Side-Chain Requirements for an Antibody Fv Against a Bacterial DUF1330 Protein

The site considered here, on a bacterial DUF1330 domain-containing protein, posed a problem of mixed chemistry. Its helices and loops placed aspartates and polar side chains, which are costly to bury without hydrogen-bond partners, beside prolines, alanines and a phenylalanine, which call for close nonpolar packing. An antibody Fv had to accommodate both kinds of surface. All structures and binding outcomes described here were computed rather than measured.

The target sequence was: MSAFLIFHGTIIDADKFSEYAQAVPATLSPFDGSITLRGKADSVLCGKHQHAIIASLRFPDLQSAHGWYHSPAYQALIPKRDQAADFTVISYEALD

The starting Fv was: VH: EVQLVESGGGLVQPGGSLRLSCAASGFTISDYYIHWVRQAPGKGLEWVAAISASSGRIYYADSVKGRFTISADTSKNTAYLQMNSLRAEDTAVYYCSRFDYATQDSVWGQGTLVTVSS VL: DIQMTQSPSSLSASVGDRVTITCRASQDIVKALAWYQQKPGKAPKLLIYSADKLKSGVPSRFSGSRSGTDFTLTISSLQPEDFATYYCQQNEGYVWTFGQGTKVEIK

Structure prediction before any mutation:
Amino acid sequence: MSAFLIFHGTIIDADKFSEYAQAVPATLSPFDGSITLRGKADSVLCGKHQHAIIASLRFPDLQSAHGWYHSPAYQALIPKRDQAADFTVISYEALD
Amino acid sequence: EVQLVESGGGLVQPGGSLRLSCAASGFTISDYYIHWVRQAPGKGLEWVAAISASSGRIYYADSVKGRFTISADTSKNTAYLQMNSLRAEDTAVYYCSRFDYATQDSVWGQGTLVTVSS
Amino acid sequence: DIQMTQSPSSLSASVGDRVTITCRASQDIVKALAWYQQKPGKAPKLLIYSADKLKSGVPSRFSGSRSGTDFTLTISSLQPEDFATYYCQQNEGYVWTFGQGTKVEIK
């Protein structure tokens, strides 16, 4: 029904990351997307995980989540994103 | 093959009502936003409305708000445009359309003509 | 509300001519602009997406470009099958806006 994306990231260049992060919100609103959670990893309590930061982005449906990710506006930010951080990005269909 | 087929157009008097259908085949409408776009005779394209069949999110052009209702029936793989309080300026060919941002596929039906005349 | 101002409204050209059509967006839409071709009695056909990317199967004589909020469709050498009406479309999200169209006629 609704959908969300999880960005697990490790910052490479803090200044470029700040520029990237400041530009993202404007790209989300045409797809009814929003940032719902941001965090820094404190510790790994179980299992293996390497990334230092997390962001959660919520959308009305998977179509909107994928539409945003592939939109011209967000795609234009990816070169700076990739200079700024390593990300693993996974889309999820919300359960219940 | 991916296809959209509009139906339900015809002649109607001002103030009347008409329901258009947009039947999809080759894909599931709940995976996309379905759009209605109209074109008055000799005029340009005008976007009318869009719906997500999965979330129920809906958008309307200001020119049709309060008079038109877009809906979808996933069991019939069909979107609808209910047009009420029709005016002469609503006379147009009505297209339904789907666009996929990931693949850049743009799919349109053949159109159905709505004529609003006394 | 995003408005698309397309010009010219019509033009006459000969086979082999270079044709240029422009659209201006009322606000920054980055590269969220498409170009469509429409022939009489037919649905629009996508030519260019994301301002400057050619849709698969569209001839390379078609190209798109962007300078800020100004967008251009160019046909480098007009062919007989290119006489049609062309529309720009902003598609930033699911609320779309079309330019008014440019009719390209044979001279």

Residues were numbered sequentially along each chain, without an antibody numbering scheme. Binder residues are marked VH or VL, and unmarked residues belong to the target. In the starting model, the first two VH loops met the polar residues D32, D61, Q63 and S64, while the third VH loop and the VL loops covered P30, F31, G67, H70, P72 and A73. Each candidate was made from, and compared with, the best design so far, termed the template.

The variant combining VH Y32R, VH Y101W and VL K31R showed reduced predicted binding. In the template, VH Y101 packed against F31, G67, H70 and P72, whereas VH Y32 only grazed Q63 and VL K31 only grazed P72. The larger indole may have fitted that surface poorly, but the candidate gave no reliable model of the complex and the mutations could not be separated.

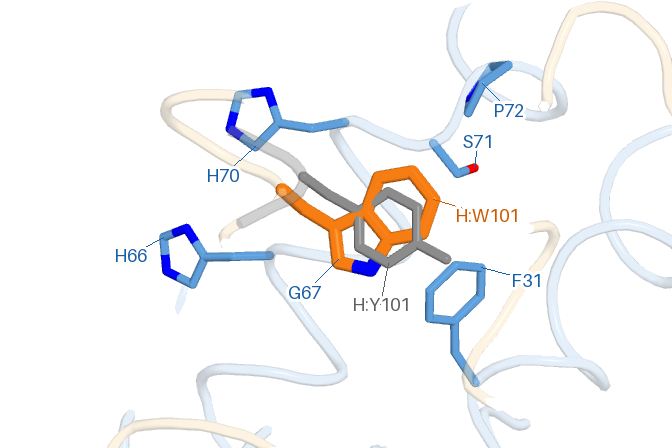
VH Y101W is shown near target F31, G67, H70 and P72, with the old side chain in gray, the new one in orange and target residues in blue. Dashes in these pictures mark polar contacts in a single prediction; the text counts only contacts that most of the models share.

Introducing VH A102T, VL K31R and VL S50W was predicted to lower binding. VH A102 had rested on H70 and VL S50 on P72, so two small contact residues were enlarged together. Crowding was plausible, although the candidate could not be placed on the target with enough certainty to show it.

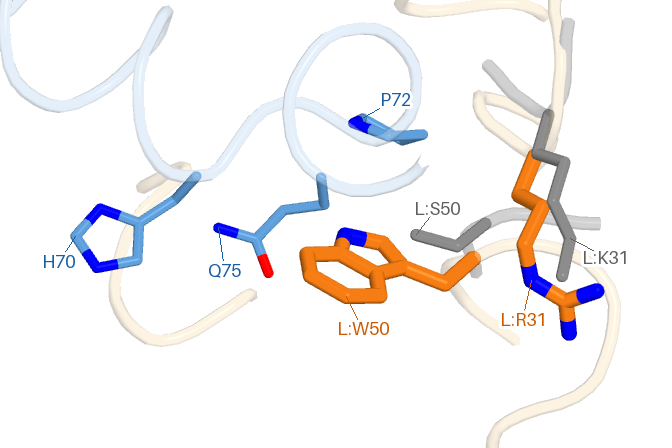
VL S50W and VL K31R are shown with target H70, P72 and Q75.

The computed effect of VH T28S, VL E92L and VL Y94F on binding was detrimental. VH T28 had no persistent contact, and VL E92 lay against P30. VL Y94 packed on F31 and S64 and hydrogen-bonded to the Q63 backbone. Phenylalanine retained the ring without the hydroxyl, so a lost hydrogen bond was one possible cause, but the new contacts remained undetermined.

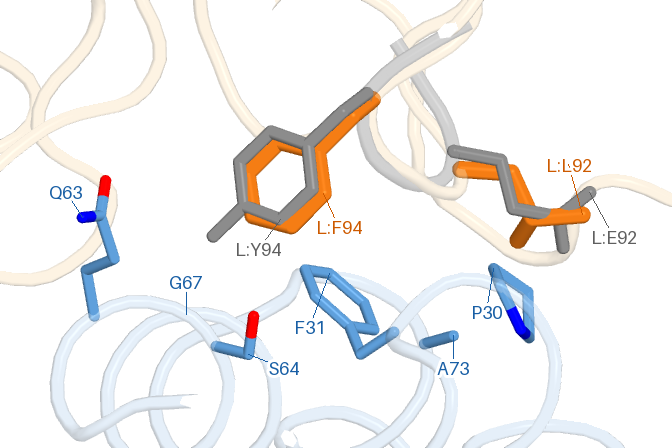
VL Y94F and VL E92L are shown with target P30, F31, Q63 and S64.

Together, VH S54K, VH S55M and VL S50V were a predicted loss for binding. VH S54 had lain at the margin of M1 and D61, and VL S50 against P72. VH S55 had packed on P60 and D61 and hydrogen-bonded to the latter. Methionine could not replace that hydroxyl, which may explain why no convincing binding mode emerged.

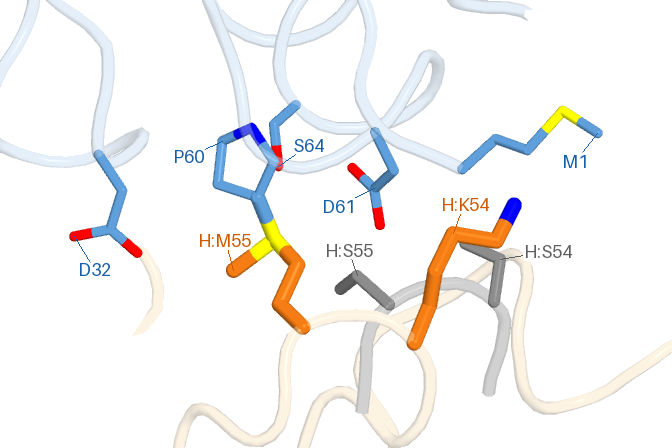
VH S55M and VH S54K are shown with target M1, P60 and D61.

Bearing VH S55G, VL S50R and VL Y94M, the Fv was expected to bind less strongly. These mutations removed the hydroxyl serving D61, put a long cation where serine had met P72, and took away the aromatic ring next to F31. Any of these could have contributed, and the orientation of the candidate was left uncertain.

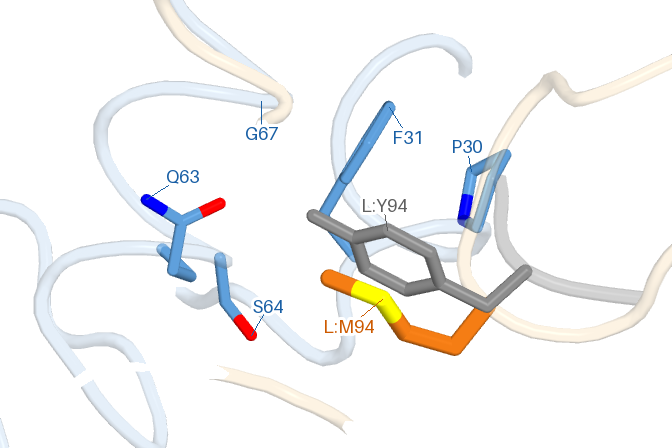
VL Y94M is shown with target F31, Q63 and S64.

For VH S52H, VH R57E and VH Y101G, predicted affinity worsened. VH S52 had hydrogen-bonded to D61, and VH R57 had formed a salt bridge with D32. Glutamate would set one negative charge against another, while glycine at VH 101 gave up all the packing of the ring. No dependable complex was obtained to distinguish these costs.

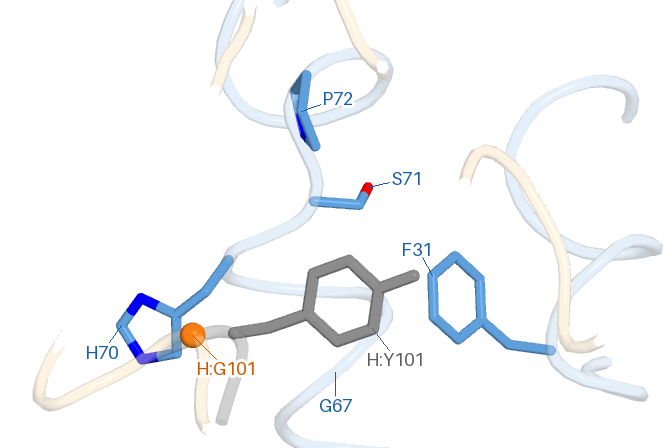
VH Y101G is shown with target F31, G67, H70 and P72, with the variant laid onto the template's pose.

The VH S52A, VH Y101S and VL G93K variant showed reduced binding in the calculations. Alanine could not hydrogen-bond to D61, serine was too short to span F31 to P72, and lysine added bulk where VL G93 had skirted P30 and F31. These explanations rested on the template alone, since the candidate's own placement was unresolved.

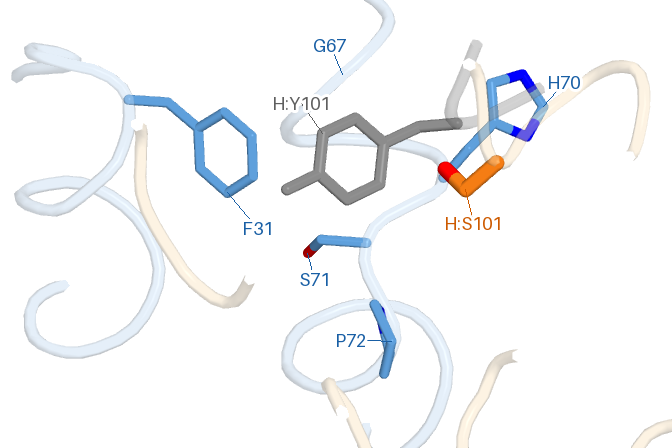
VH Y101S is shown with target F31, G67, H70 and P72, with the variant superposed on the template's pose.

Introducing VH A102Q alone was predicted to lower binding. The alanine methyl group had packed against H70, and no trustworthy arrangement was found with glutamine in its place. The longer, polar side chain was evidently unfavorable in this template, although the contacts did not reveal why.

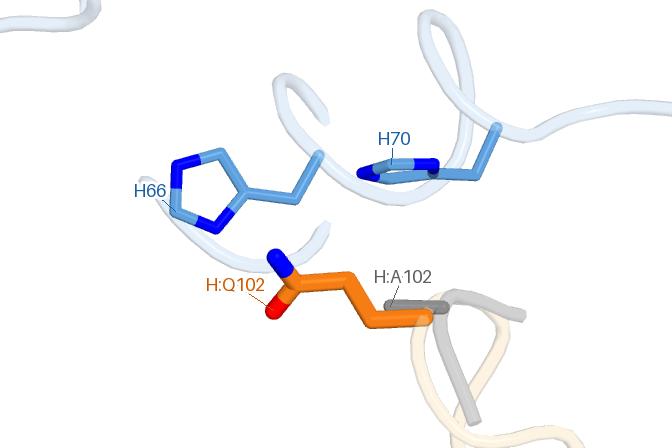
VH A102Q is shown with target H66 and H70.

The effect of VH D31S, VL V30Y and VL G93R on modelled binding was detrimental. VH D31 had only brushed Q63, and VL V30 had packed on A73. Arginine at VL 93 again put a long side chain close to P30 and F31, but without a well-defined complex the cause stayed open. The starting Fv thus remained the template.

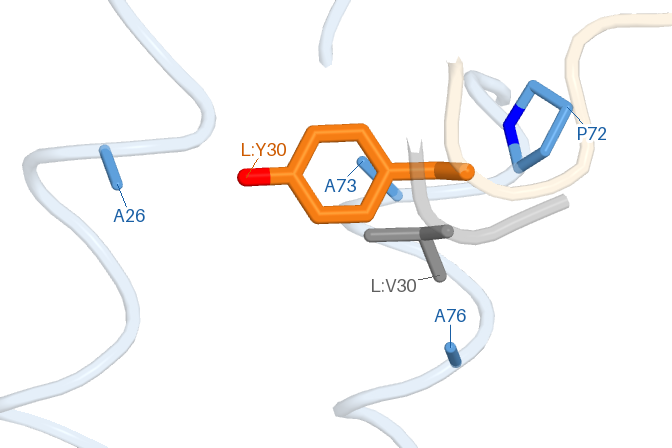
VL V30Y is shown with target A26, P72 and A73.

The combination of VH R57K, VL V30Y and VL E92N was a large predicted gain for binding and became the template. VH K57 preserved the salt bridge and packing with D32 and also packed on P60. VL Y30 took over the contact with A73, and VL N92 retained that with P30 while shedding a negative charge. Meanwhile, VH Y101 and VL S50 ceased to pack on P72. Since VL V30Y had also appeared in the preceding candidate, its value could not be read from either result.

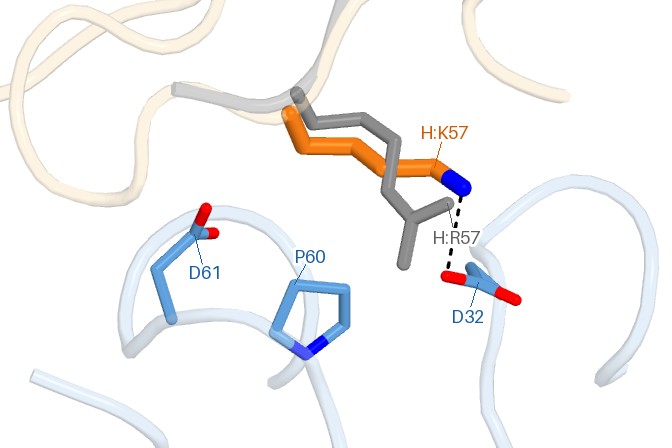
VH R57K is shown with target D32, P60 and D61.

Bearing VH Y59F, VH Y101L and VL Y94L, the Fv was predicted to bind far less strongly. VH Y59 was by now peripheral to P30, F31 and D32, but the other two tyrosines both packed on F31, and VL Y94 still hydrogen-bonded to the Q63 backbone. The candidate had no credible docked position, suggesting that leucine's hydrophobicity could not substitute for a flat ring and its hydroxyl at one or both sites.

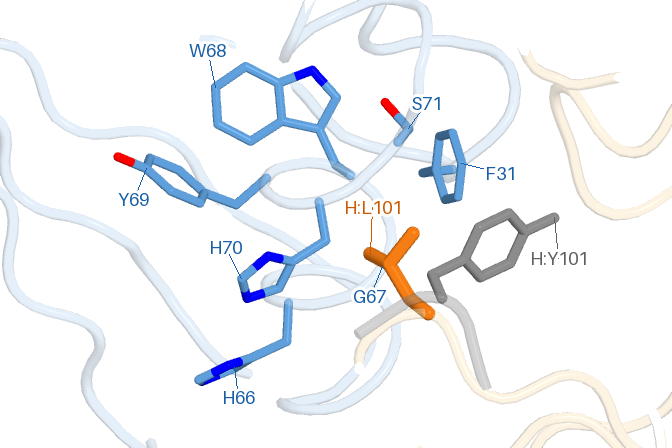
VH Y101L is shown with target F31, G67 and H70, with the variant laid onto the template's pose.

With the single reversion VL N92E, computed affinity worsened greatly. Both residues packed on P30, so the contacts did not explain the difference. The comparison nevertheless isolated this position and implied that asparagine had contributed substantially to the earlier gain. A carboxylate may have been more costly than a neutral amide to desolvate against proline.

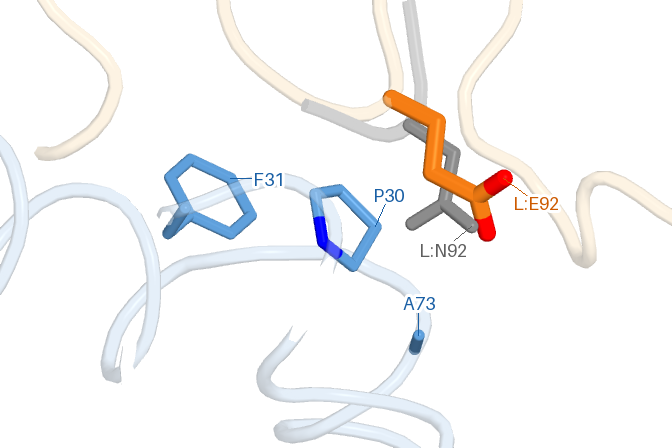
VL N92E is shown with target P30, F31 and A73.

The VL S50V variant showed improved predicted binding and was carried forward. Serine had made only marginal contact with P72 in the template, whereas valine packed against it. A compact nonpolar side chain appeared to suit the proline ring. The earlier loss involving this mutation may therefore have arisen from the accompanying VH mutations or the different template.

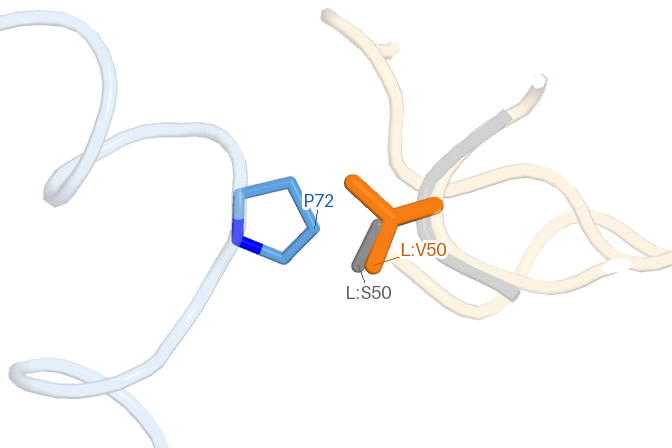
VL S50V is shown with target P72.

Introducing VL G93W was predicted to lower binding sharply. Glycine had lain just within reach of P30 and F31, and tryptophan left the complex poorly defined. Together with the lysine and arginine candidates, this suggested either little room for a side chain or a loop conformation that depended on glycine.

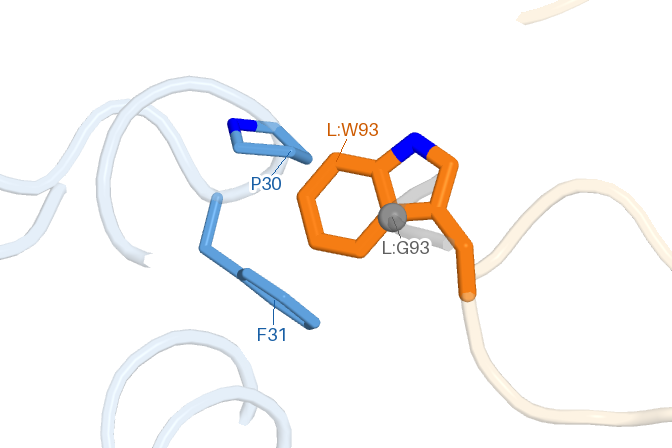
VL G93W is shown with target P30 and F31.

The predicted effect of VH Y32W, VH S55Q and VH A102P on binding was strongly detrimental. VH Y32 had been marginal to Q63, VH S55 had packed on and hydrogen-bonded to D61, and VH A102 had packed on H70. Glutamine may have been too long to reproduce the serine's bond, and proline may have distorted its loop, but no reliable structure was available to test either idea.

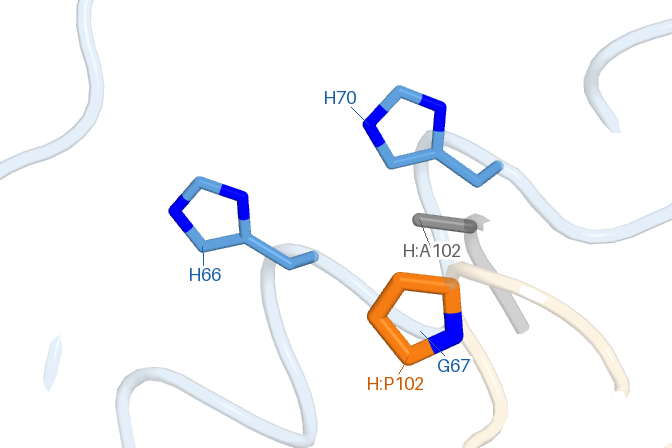
VH A102P is shown with target H66, G67 and H70.

Together, VH S52G, VH F99W and VH A102Q were a predicted gain for binding and yielded a new template. VH G52 gave up the serine's hydrogen bond to D61, VH W99 made no more lasting contact than phenylalanine had, and VH Q102 retained packing on H70. Elsewhere, VH Y101 regained P72 and VH Q104 formed a hydrogen bond to the H70 backbone, while VH Y33 lost its bond to S64. These shifts suggested that the loops had resettled. No single mutation could be credited, particularly as VH A102Q alone had been unfavorable in the starting Fv.

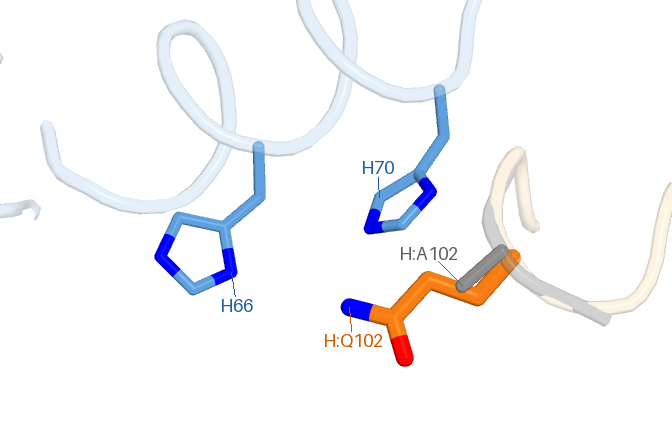
VH A102Q is shown beside target H66 and H70.

Bearing VH Y33F, the Fv was expected to bind much less strongly. The tyrosine had hydrogen-bonded to D61 and packed on D61 and Q63, whereas phenylalanine merely skimmed D61 and S64. VH S55 gained packing on P60, but VH S54 lost its hydrogen bond to Q63 and VH Y101 lost its packing on P72. As only a hydroxyl had been removed, its bond to D61 probably helped to position the wider interface.

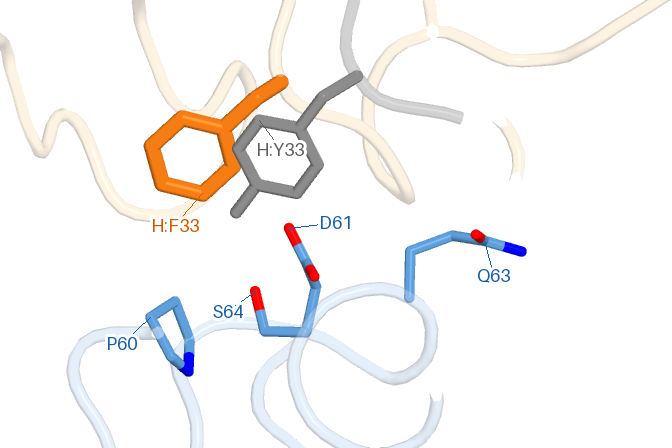
VH Y33F is shown with target P60, D61, Q63 and S64.

The best design overall carried VH S52G, R57K, F99W and A102Q with VL V30Y, S50V and E92N. It was predicted to bind far better than the starting Fv, and its interface was modelled with confidence.

Its sequence was: VH: EVQLVESGGGLVQPGGSLRLSCAASGFTISDYYIHWVRQAPGKGLEWVAAIGASSGKIYYADSVKGRFTISADTSKNTAYLQMNSLRAEDTAVYYCSRWDYQTQDSVWGQGTLVTVSS VL: DIQMTQSPSSLSASVGDRVTITCRASQDIYKALAWYQQKPGKAPKLLIYVADKLKSGVPSRFSGSRSGTDFTLTISSLQPEDFATYYCQQNNGYVWTFGQGTKVEIK

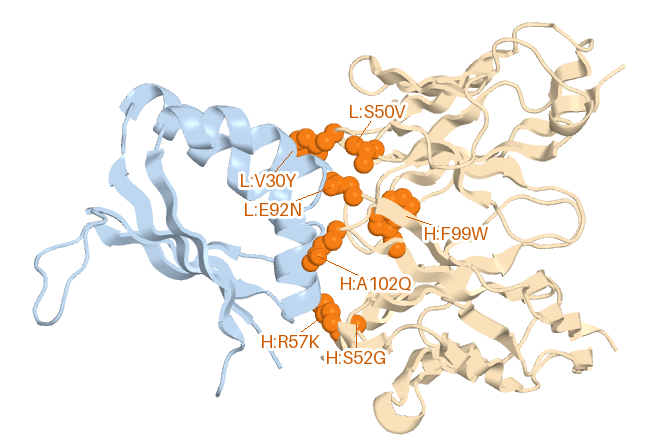
The whole final complex is shown with the target in pale blue, the binder in pale orange and the side chains that differ from the start as orange spheres.

On the polar side of this site, the predictions favored hydroxyl groups directed at D61, from VH Y33 and VH S55, and a cation at VH 57 opposite D32. Hydrogen bonds from VH S54 and the VH S30 backbone to Q63, and from VH Q104 to the H70 backbone, completed that network. On the nonpolar side, they favored tyrosines at VH 101 and VL 94 against F31, compact nonpolar residues at VL 32 and VL 50 against P72, and a neutral amide at VL 92 against P30, with VL Y30 covering A73 and VH Q102 covering H70. The clearest changes to avoid, each isolated by a single mutation, were loss of the VH Y33 hydroxyl, glutamate at VL 92 and tryptophan in place of VL G93. Replacing VH S55, VH Y101 or VL Y94 was also consistently disfavored, although only ever in combination with other mutations.